Side-chain changes in a minibinder against a bacterial DUF7689 domain-containing protein

The starting design, a 94-residue minibinder, lay against a bacterial DUF7689 domain-containing protein mainly through its third helix. All structures and binding effects described here were predicted by computation, and none was measured in the laboratory.

Target: MKDRFEKEVVSILPESIKIVELPPGEKHQYNCFAYALDLHDDIEPFKDGFVYSSFVKYLLDKNELEKISEMPQKGDIVLYWNGNDLKHAGKVIDGDIVISKWSGGPLLEHSLLHVPVEYGDRIEYYRILSVSKIKQTLEQHKELNQP

Starting design: SHALSEETAEKAKKILKNEIGLPDNLIIVIFKLANGQQGEGLPIDITDPDGAFFLRLLLKVVKRNVIILRRKGLDVKVLEELEDFVDYAIGQVQ

Modelled complex:
Amino acid sequence: MKDRFEKEVVSILPESIKIVELPPGEKHQYNCFAYALDLHDDIEPFKDGFVYSSFVKYLLDKNELEKISEMPQKGDIVLYWNGNDLKHAGKVIDGDIVISKWSGGPLLEHSLLHVPVEYGDRIEYYRILSVSKIKQTLEQHKELNQP
Amino acid sequence: SHALSEETAEKAKKILKNEIGLPDNLIIVIFKLANGQQGEGLPIDITDPDGAFFLRLLLKVVKRNVIILRRKGLDVKVLEELEDFVDYAIGQVQ
């Protein structure tokens, strides 16, 4: 099943979109926000391995992520907004190349604008100041990390 | 189905391939779906919910980029027709 899905998906992917990792098993699932915050490999700090947009917005409100107003660097976070709705997140690889997790699907490397139209057209970049601080904030404020 | 004239179809295929960078197989999928030929020889199994969901996401990527090109003024009439064509294809994937 995984091999057939991968072959079928590869046959229809634009050259700008590459599979980095196939979807993990259910116990190891993570979402785009967990990936962007470098939390996806360490699920011990939070219950289901998911980071929700409400928690990301909390981090932004508390200035735990540095907003980047100039050229983003490798490893910076890209956020996709539709109005005030935070729709998606990824990590900058090089220029306008992004790596991001698409829902329960694969981890993909793709062009900045090669994302679904519903993710909106407002893009912002941020930099992680401290992953350990983000983990600490998540542990202290788990109630803010909800759908 | 949402038919394109032969001339518009050829221009649309060139835009999808050369401006957006789609592989031939995805272009074929778009045309089969928009012409009402869903389920006939598609390179991805759309009866599998994961395949259908991912294909819908890819078609929405195509729609985004058609809109971007139309807003830049590239072949506006062709791209307006192509946008509707892609929308119809999206509607064929449950």

In that helix, F54, L57, L58 and V61 covered a largely nonpolar target surface including F5, V9, I12, L13, W102 and P116. Further along, the binder's K60, R64 and N65 formed hydrogen bonds with the target backbone between L113 and G120. Two binder loops and the second helix met the target's N-terminal region. Each variant was made from, and compared with, the best design so far, called the working design.

1. L22→F in a loop and R64→K in the third helix were together predicted to be tolerated, with no appreciable difference. Phenylalanine rested on the target's P14, which leucine had only grazed. Lysine stayed against target V115 and V117 and bonded to the G120 backbone, but lacked arginine's bonds to L113 and P116. The starting design was retained.

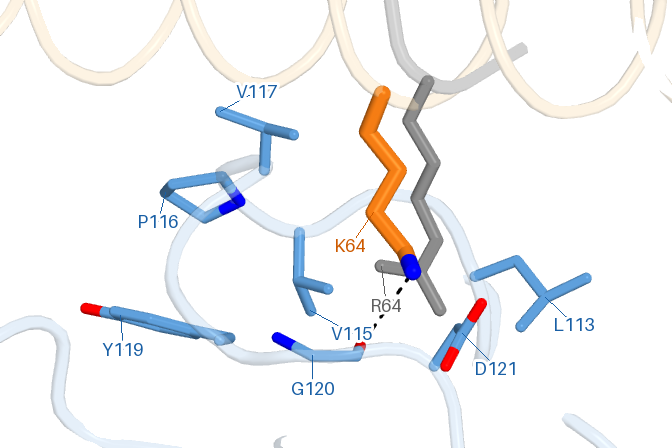
R64→K near target L113, V115, P116, V117 and G120, with the old side chain gray, the new one orange and target residues blue. These views use one predicted model apiece and draw its polar contacts as dashes; some don't hold up in repeat predictions, and the text doesn't count them.

2. L26→V in the second helix, with F54→L and L57→F in the third, was predicted to be severely damaging. Originally, L26 had met the target's I12, F54 had covered F5, V9, L13, P106 and L108, and L57 had touched W102 and P116. The variant could not be placed reliably on the target, so its contacts offered no explanation.

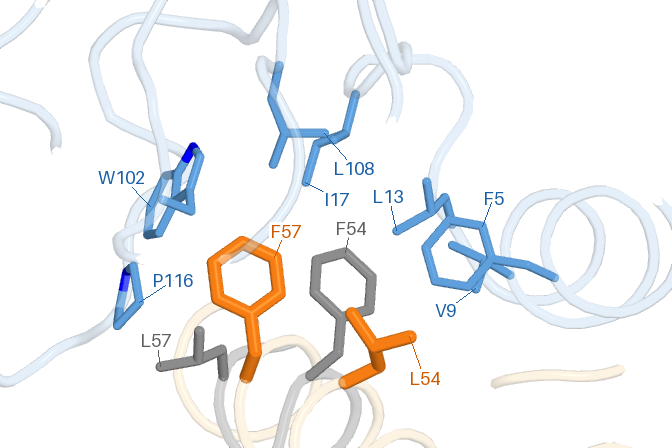
F54→L and L57→F with target F5, V9, L13, W102 and P116.

3. The loop change P23→Y, combined with K60→V and R64→K, was predicted to be highly damaging. No dependable binding position emerged. P23 had lain against target I12, L13 and P14, and K60 had formed a salt bridge with target E118 that valine cannot make. Since R64→K had been tolerated in variant 1, the other changes were the likelier causes.

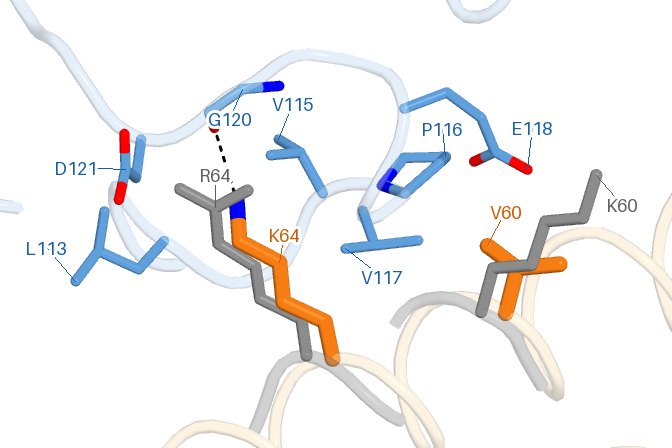
R64→K and K60→V with target V115, P116, V117 and E118.

4. G51→Q, alone in the third helix, was predicted to be advantageous. Glycine had scarcely reached the target's F5, whereas glutamine lay against F5 and E8 and formed a hydrogen bond with E8. Filling this space with a polar-tipped side chain apparently outweighed the contacts that the binder's P43, I44 and D45 lost with target I12 and E8. This became the working design.

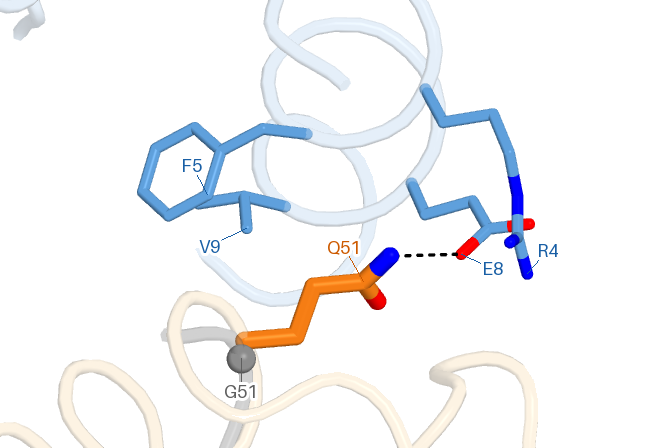
G51→Q beside target R4, F5, E8 and V9.

5. Pairing I44→M in a loop with K60→H was predicted to be damaging. Methionine touched the target's I12 as isoleucine had. Histidine kept the main-chain bond to target V117, but the salt bridge with E118 became a hydrogen bond, as expected of a mostly uncharged ring. That may have contributed, although the binder's N25 also lost its bond to the backbone of target S11.

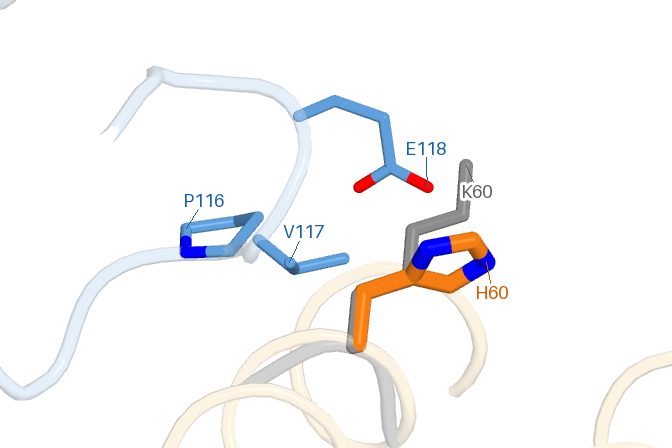
K60→H beside target P116, V117 and E118.

6. D45→N in a loop, together with L57→Y, had a damaging predicted effect. The neutral asparagine gave up aspartate's salt bridge with the target's R4 and only brushed E8. Tyrosine met target W102 and P116 as leucine had. Either the missing charge or a poorly fitting ring could have been responsible.

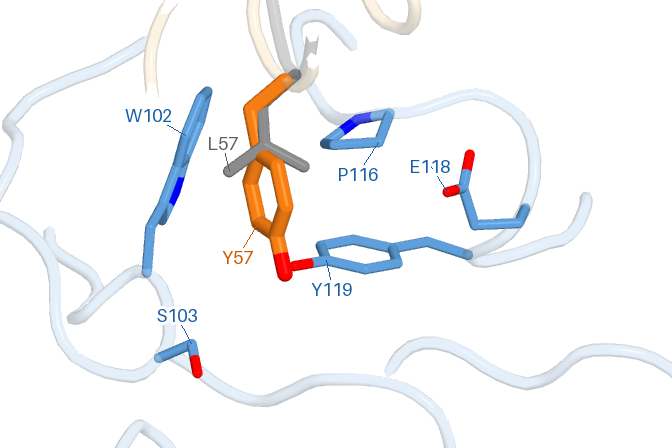
L57→Y with target W102, S103 and P116.

7. On its own, L57→T was predicted to be damaging. Threonine still touched the target's W102 and P116, so a change of partners did not explain the result. A shorter, more polar side chain, also less suited to a helix, probably served this nonpolar site less well.

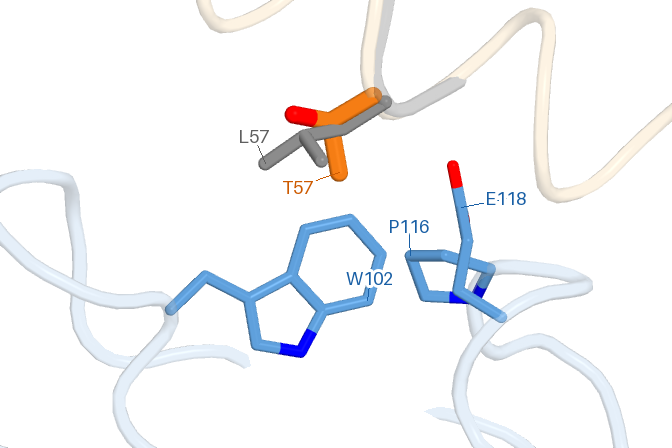
L57→T with target W102, P116 and E118.

8. L22→F, with L58→M and R64→P in the third helix, was predicted to be very damaging. Phenylalanine stayed on the target's P14, while residue 58 shifted from target I12 and L13 to P14, I17 and W102. Proline touched only V117, forfeiting arginine's bonds to the target backbone. It may also have distorted the helix, though its effect was not isolated.

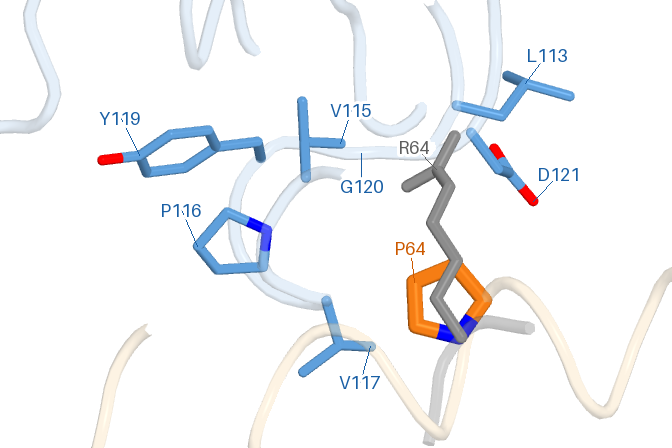
R64→P near target L113, V115, V117 and G120.

9. The single change L57→M was predicted to be tolerated, leaving binding about level. Methionine took over leucine's contacts with target W102 and P116. Set beside threonine, this suggested that the site suited a nonpolar side chain of roughly leucine's size. The working design kept L57.

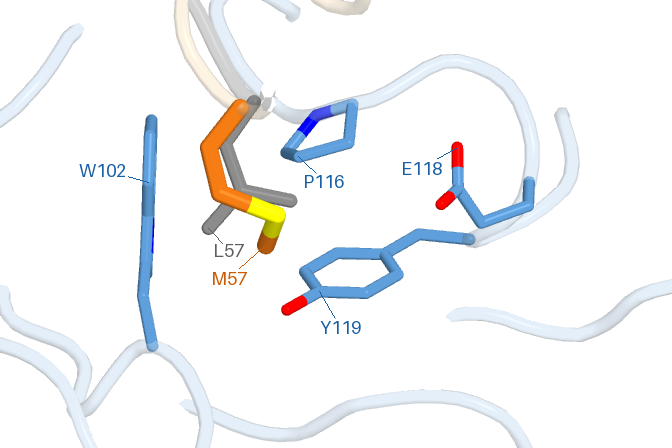
L57→M with target W102, P116 and Y119.

10. The loop changes G21→I and I44→K, with V29→Y in the second helix, were predicted to be damaging. Residue 21 remained marginal to the target's P14. Neither K44 nor Y29 held a lasting contact, whereas I44 had rested on target I12 and V29 had skimmed it. The binder's N25, D45 and D50 also lost contacts with target S11, R4 and F5, suggesting that this flank had loosened.

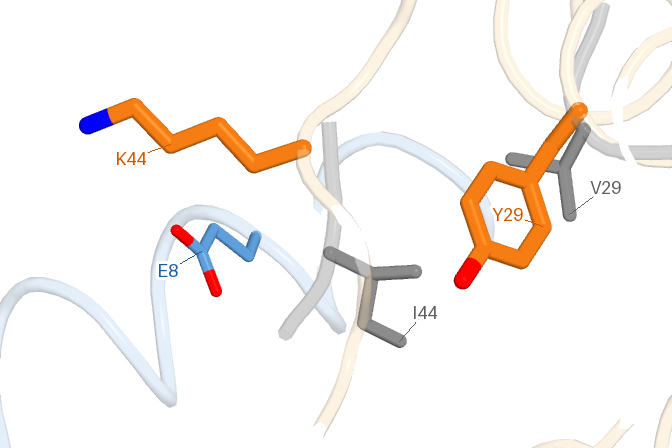
I44→K and V29→Y with target E8, the old binder overlaid on the new pose.

11. D48→G in a loop, with F54→Y and R71→M in the third helix, was predicted to be tolerated, with little net effect. Tyrosine kept target F5, V9 and P106 but no longer reached L13, W102 or L108. R71's salt bridge with target D121 and D48's faint contact with M1 disappeared. New contacts from the binder's I44 and D45 to target E8 may have compensated. The changes were not kept.

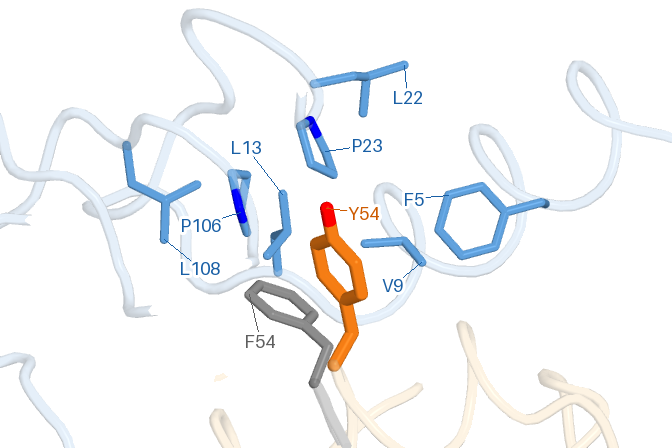
F54→Y among target F5, V9, L13, P106 and L108.

12. For D50→K, F53→N and K60→R, all in the third helix, the prediction was a tolerated, essentially neutral substitution. Residue 50 stayed against the target's F5 despite its reversed charge, and residue 53 withdrew from target S103. Arginine preserved lysine's contacts, including the salt bridge with target E118, consistent with either positive side chain serving there. The working design was unchanged.

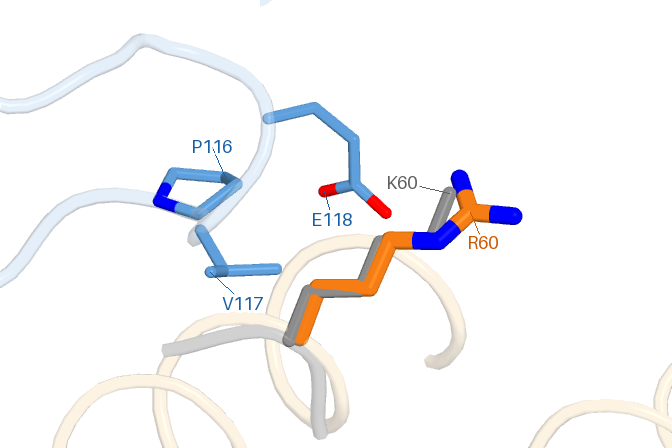
K60→R beside target P116, V117 and E118.

13. P23→T, F54→M and R64→Y were jointly predicted to be advantageous. Threonine exchanged proline's nonpolar contacts for a hydrogen bond to the backbone of target I12. Methionine covered a smaller patch than phenylalanine, namely target F5, V9 and P106. Tyrosine lay along target V115, V117 and D121 and bonded to the backbone of G120 and D121, in place of arginine's bonds to L113, P116 and G120. No change could be credited individually, and all were carried forward.

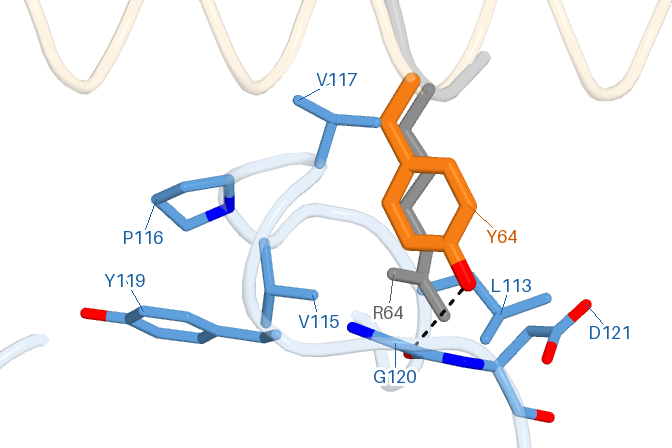
R64→Y with target V115, V117, G120 and D121.

14. The combination D45→E, K60→A and Y64→V was predicted to be strongly damaging. Glutamate maintained the salt bridge with the target's R4. Alanine kept the main-chain bond to target V117 but lost E118, and valine touched only V117, without tyrosine's hydrogen bonds. Removing the polar groups at 60 and 64 was the most plausible cause.

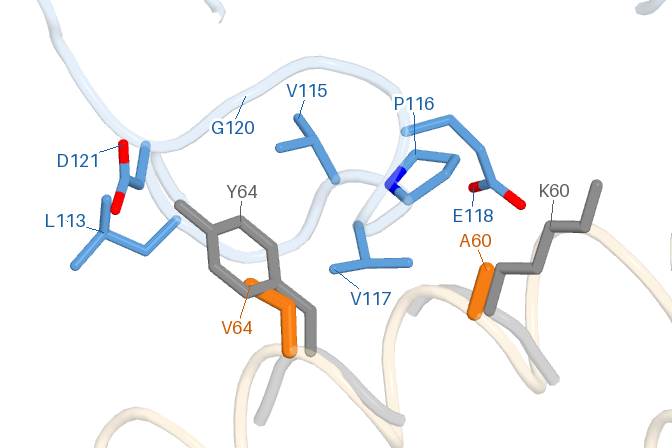
Y64→V and K60→A with target V117, E118, G120 and D121.

15. Q51→H, K60→W and N65→I, all in the third helix, were predicted to be markedly damaging. Histidine kept the bond to target E8 and also reached R4, and isoleucine settled against H114, which asparagine had by now only grazed. Tryptophan lay on target P116 and E118 without a salt bridge, again pointing to the charge at 60. The binder's T23 also switched its bond from target I12 to S11.

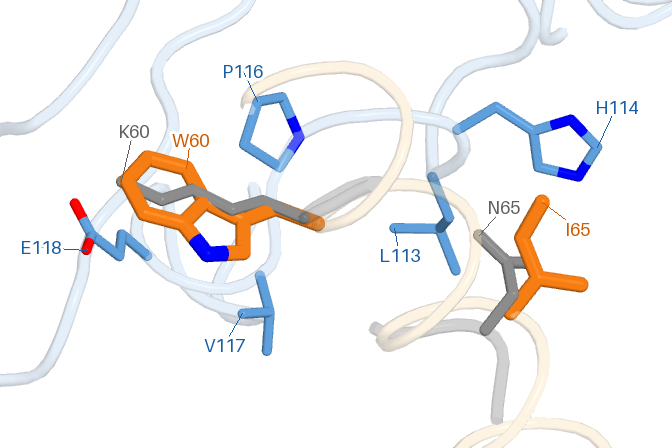
K60→W and N65→I with target H114, P116 and E118.

16. L55→V in the third helix was predicted to be tolerated, making no real difference. Both side chains only skirted the target's I12, which probably explained why shortening mattered so little. L55 was retained.

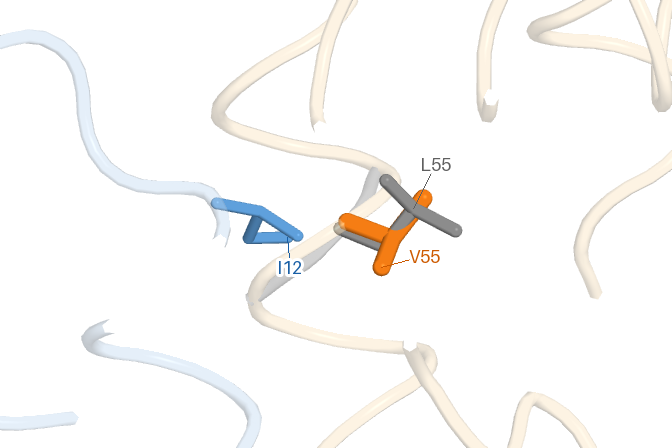
L55→V near target I12.

17. Changing Y64→N and N65→Q together was predicted to be advantageous. Asparagine left target G120 and D121, bonding instead to the V115 backbone and resting against P116 and V117. The longer glutamine turned a glancing contact into hydrogen bonds with target H114 and the L113 backbone. These amides appeared well matched to this stretch, although the binder's T23 lost its bond to target I12. Both entered the working design.

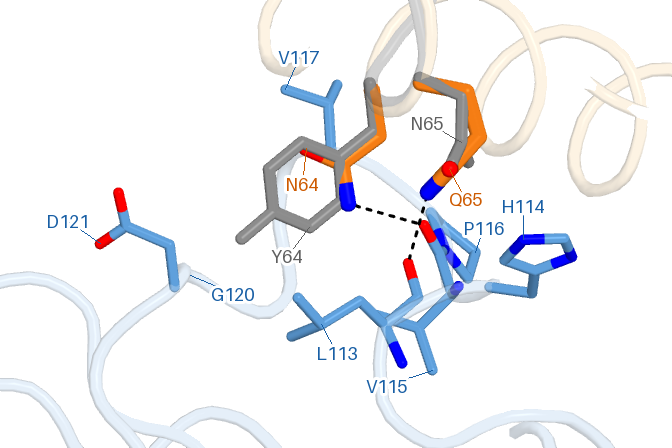
Y64→N and N65→Q with target L113, H114, V115, P116 and V117.

18. L22→W, with I67→T and R71→W in the third helix, was predicted to be damaging. Tryptophan 22 stayed on the target's P14, but the binder's G21 lost a main-chain bond to target E15, and L26 left P14. Residue 67 lost its slight contact with target V117, and residue 71 its salt bridge with D121. Since variant 11 had tolerated losing that bridge, crowding near P14 may have contributed.

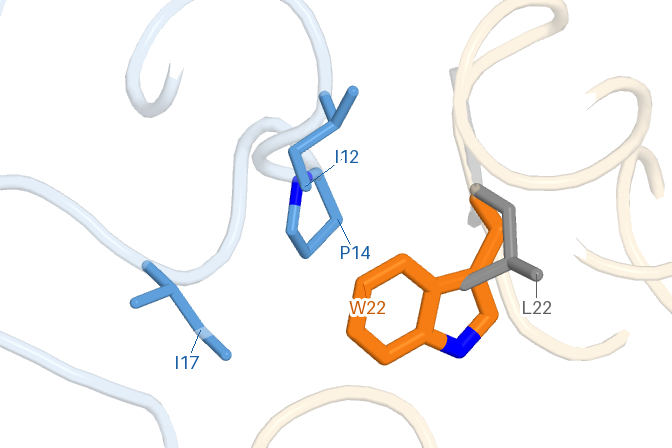
L22→W with target I12, P14 and I17.

Variant 17 was the best design overall, differing from the start by P23→T, G51→Q, F54→M, R64→N and N65→Q. Its interface was modelled with confidence, and it was predicted to bind far better than the starting design.

Final design: SHALSEETAEKAKKILKNEIGLTDNLIIVIFKLANGQQGEGLPIDITDPDQAFMLRLLLKVVKNQVIILRRKGLDVKVLEELEDFVDYAIGQVQ

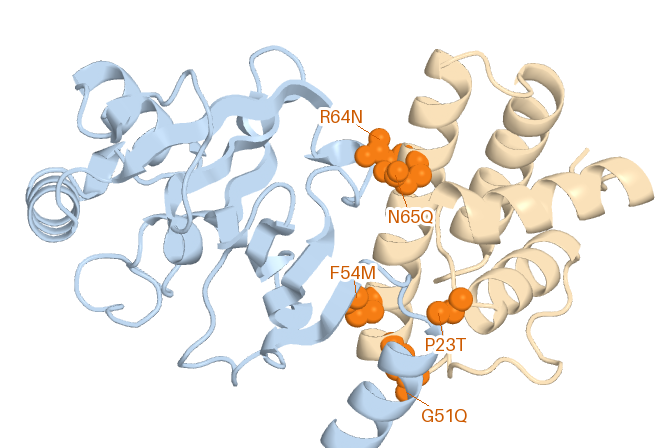
The final complex, with the target pale blue, the binder pale orange and side chains that differ from the start as orange spheres.

The predictions favored a helix with a nonpolar center and polar groups on either side. Binder M54, L57, L58 and V61 formed that center, against target F5, V9, I12, L13, W102 and P116, with L26 and I44 also covering I12. Position 57 suited leucine or methionine, while 54 accommodated methionine, phenylalanine or tyrosine. On one side, the predictions favored glutamine at 51 for target F5 and E8, and an acidic residue at 45 opposite R4. On the other, they favored lysine or arginine at 60 opposite target E118, and hydrogen-bonding side chains at 64 and 65, best as the asparagine and glutamine pair along target L113 to V117. They argued against threonine at 57 and, less directly because these changes came in combinations, against aromatic rings at 57, uncharged residues at 45 or 60, lysine at 44, and proline or valine at 64.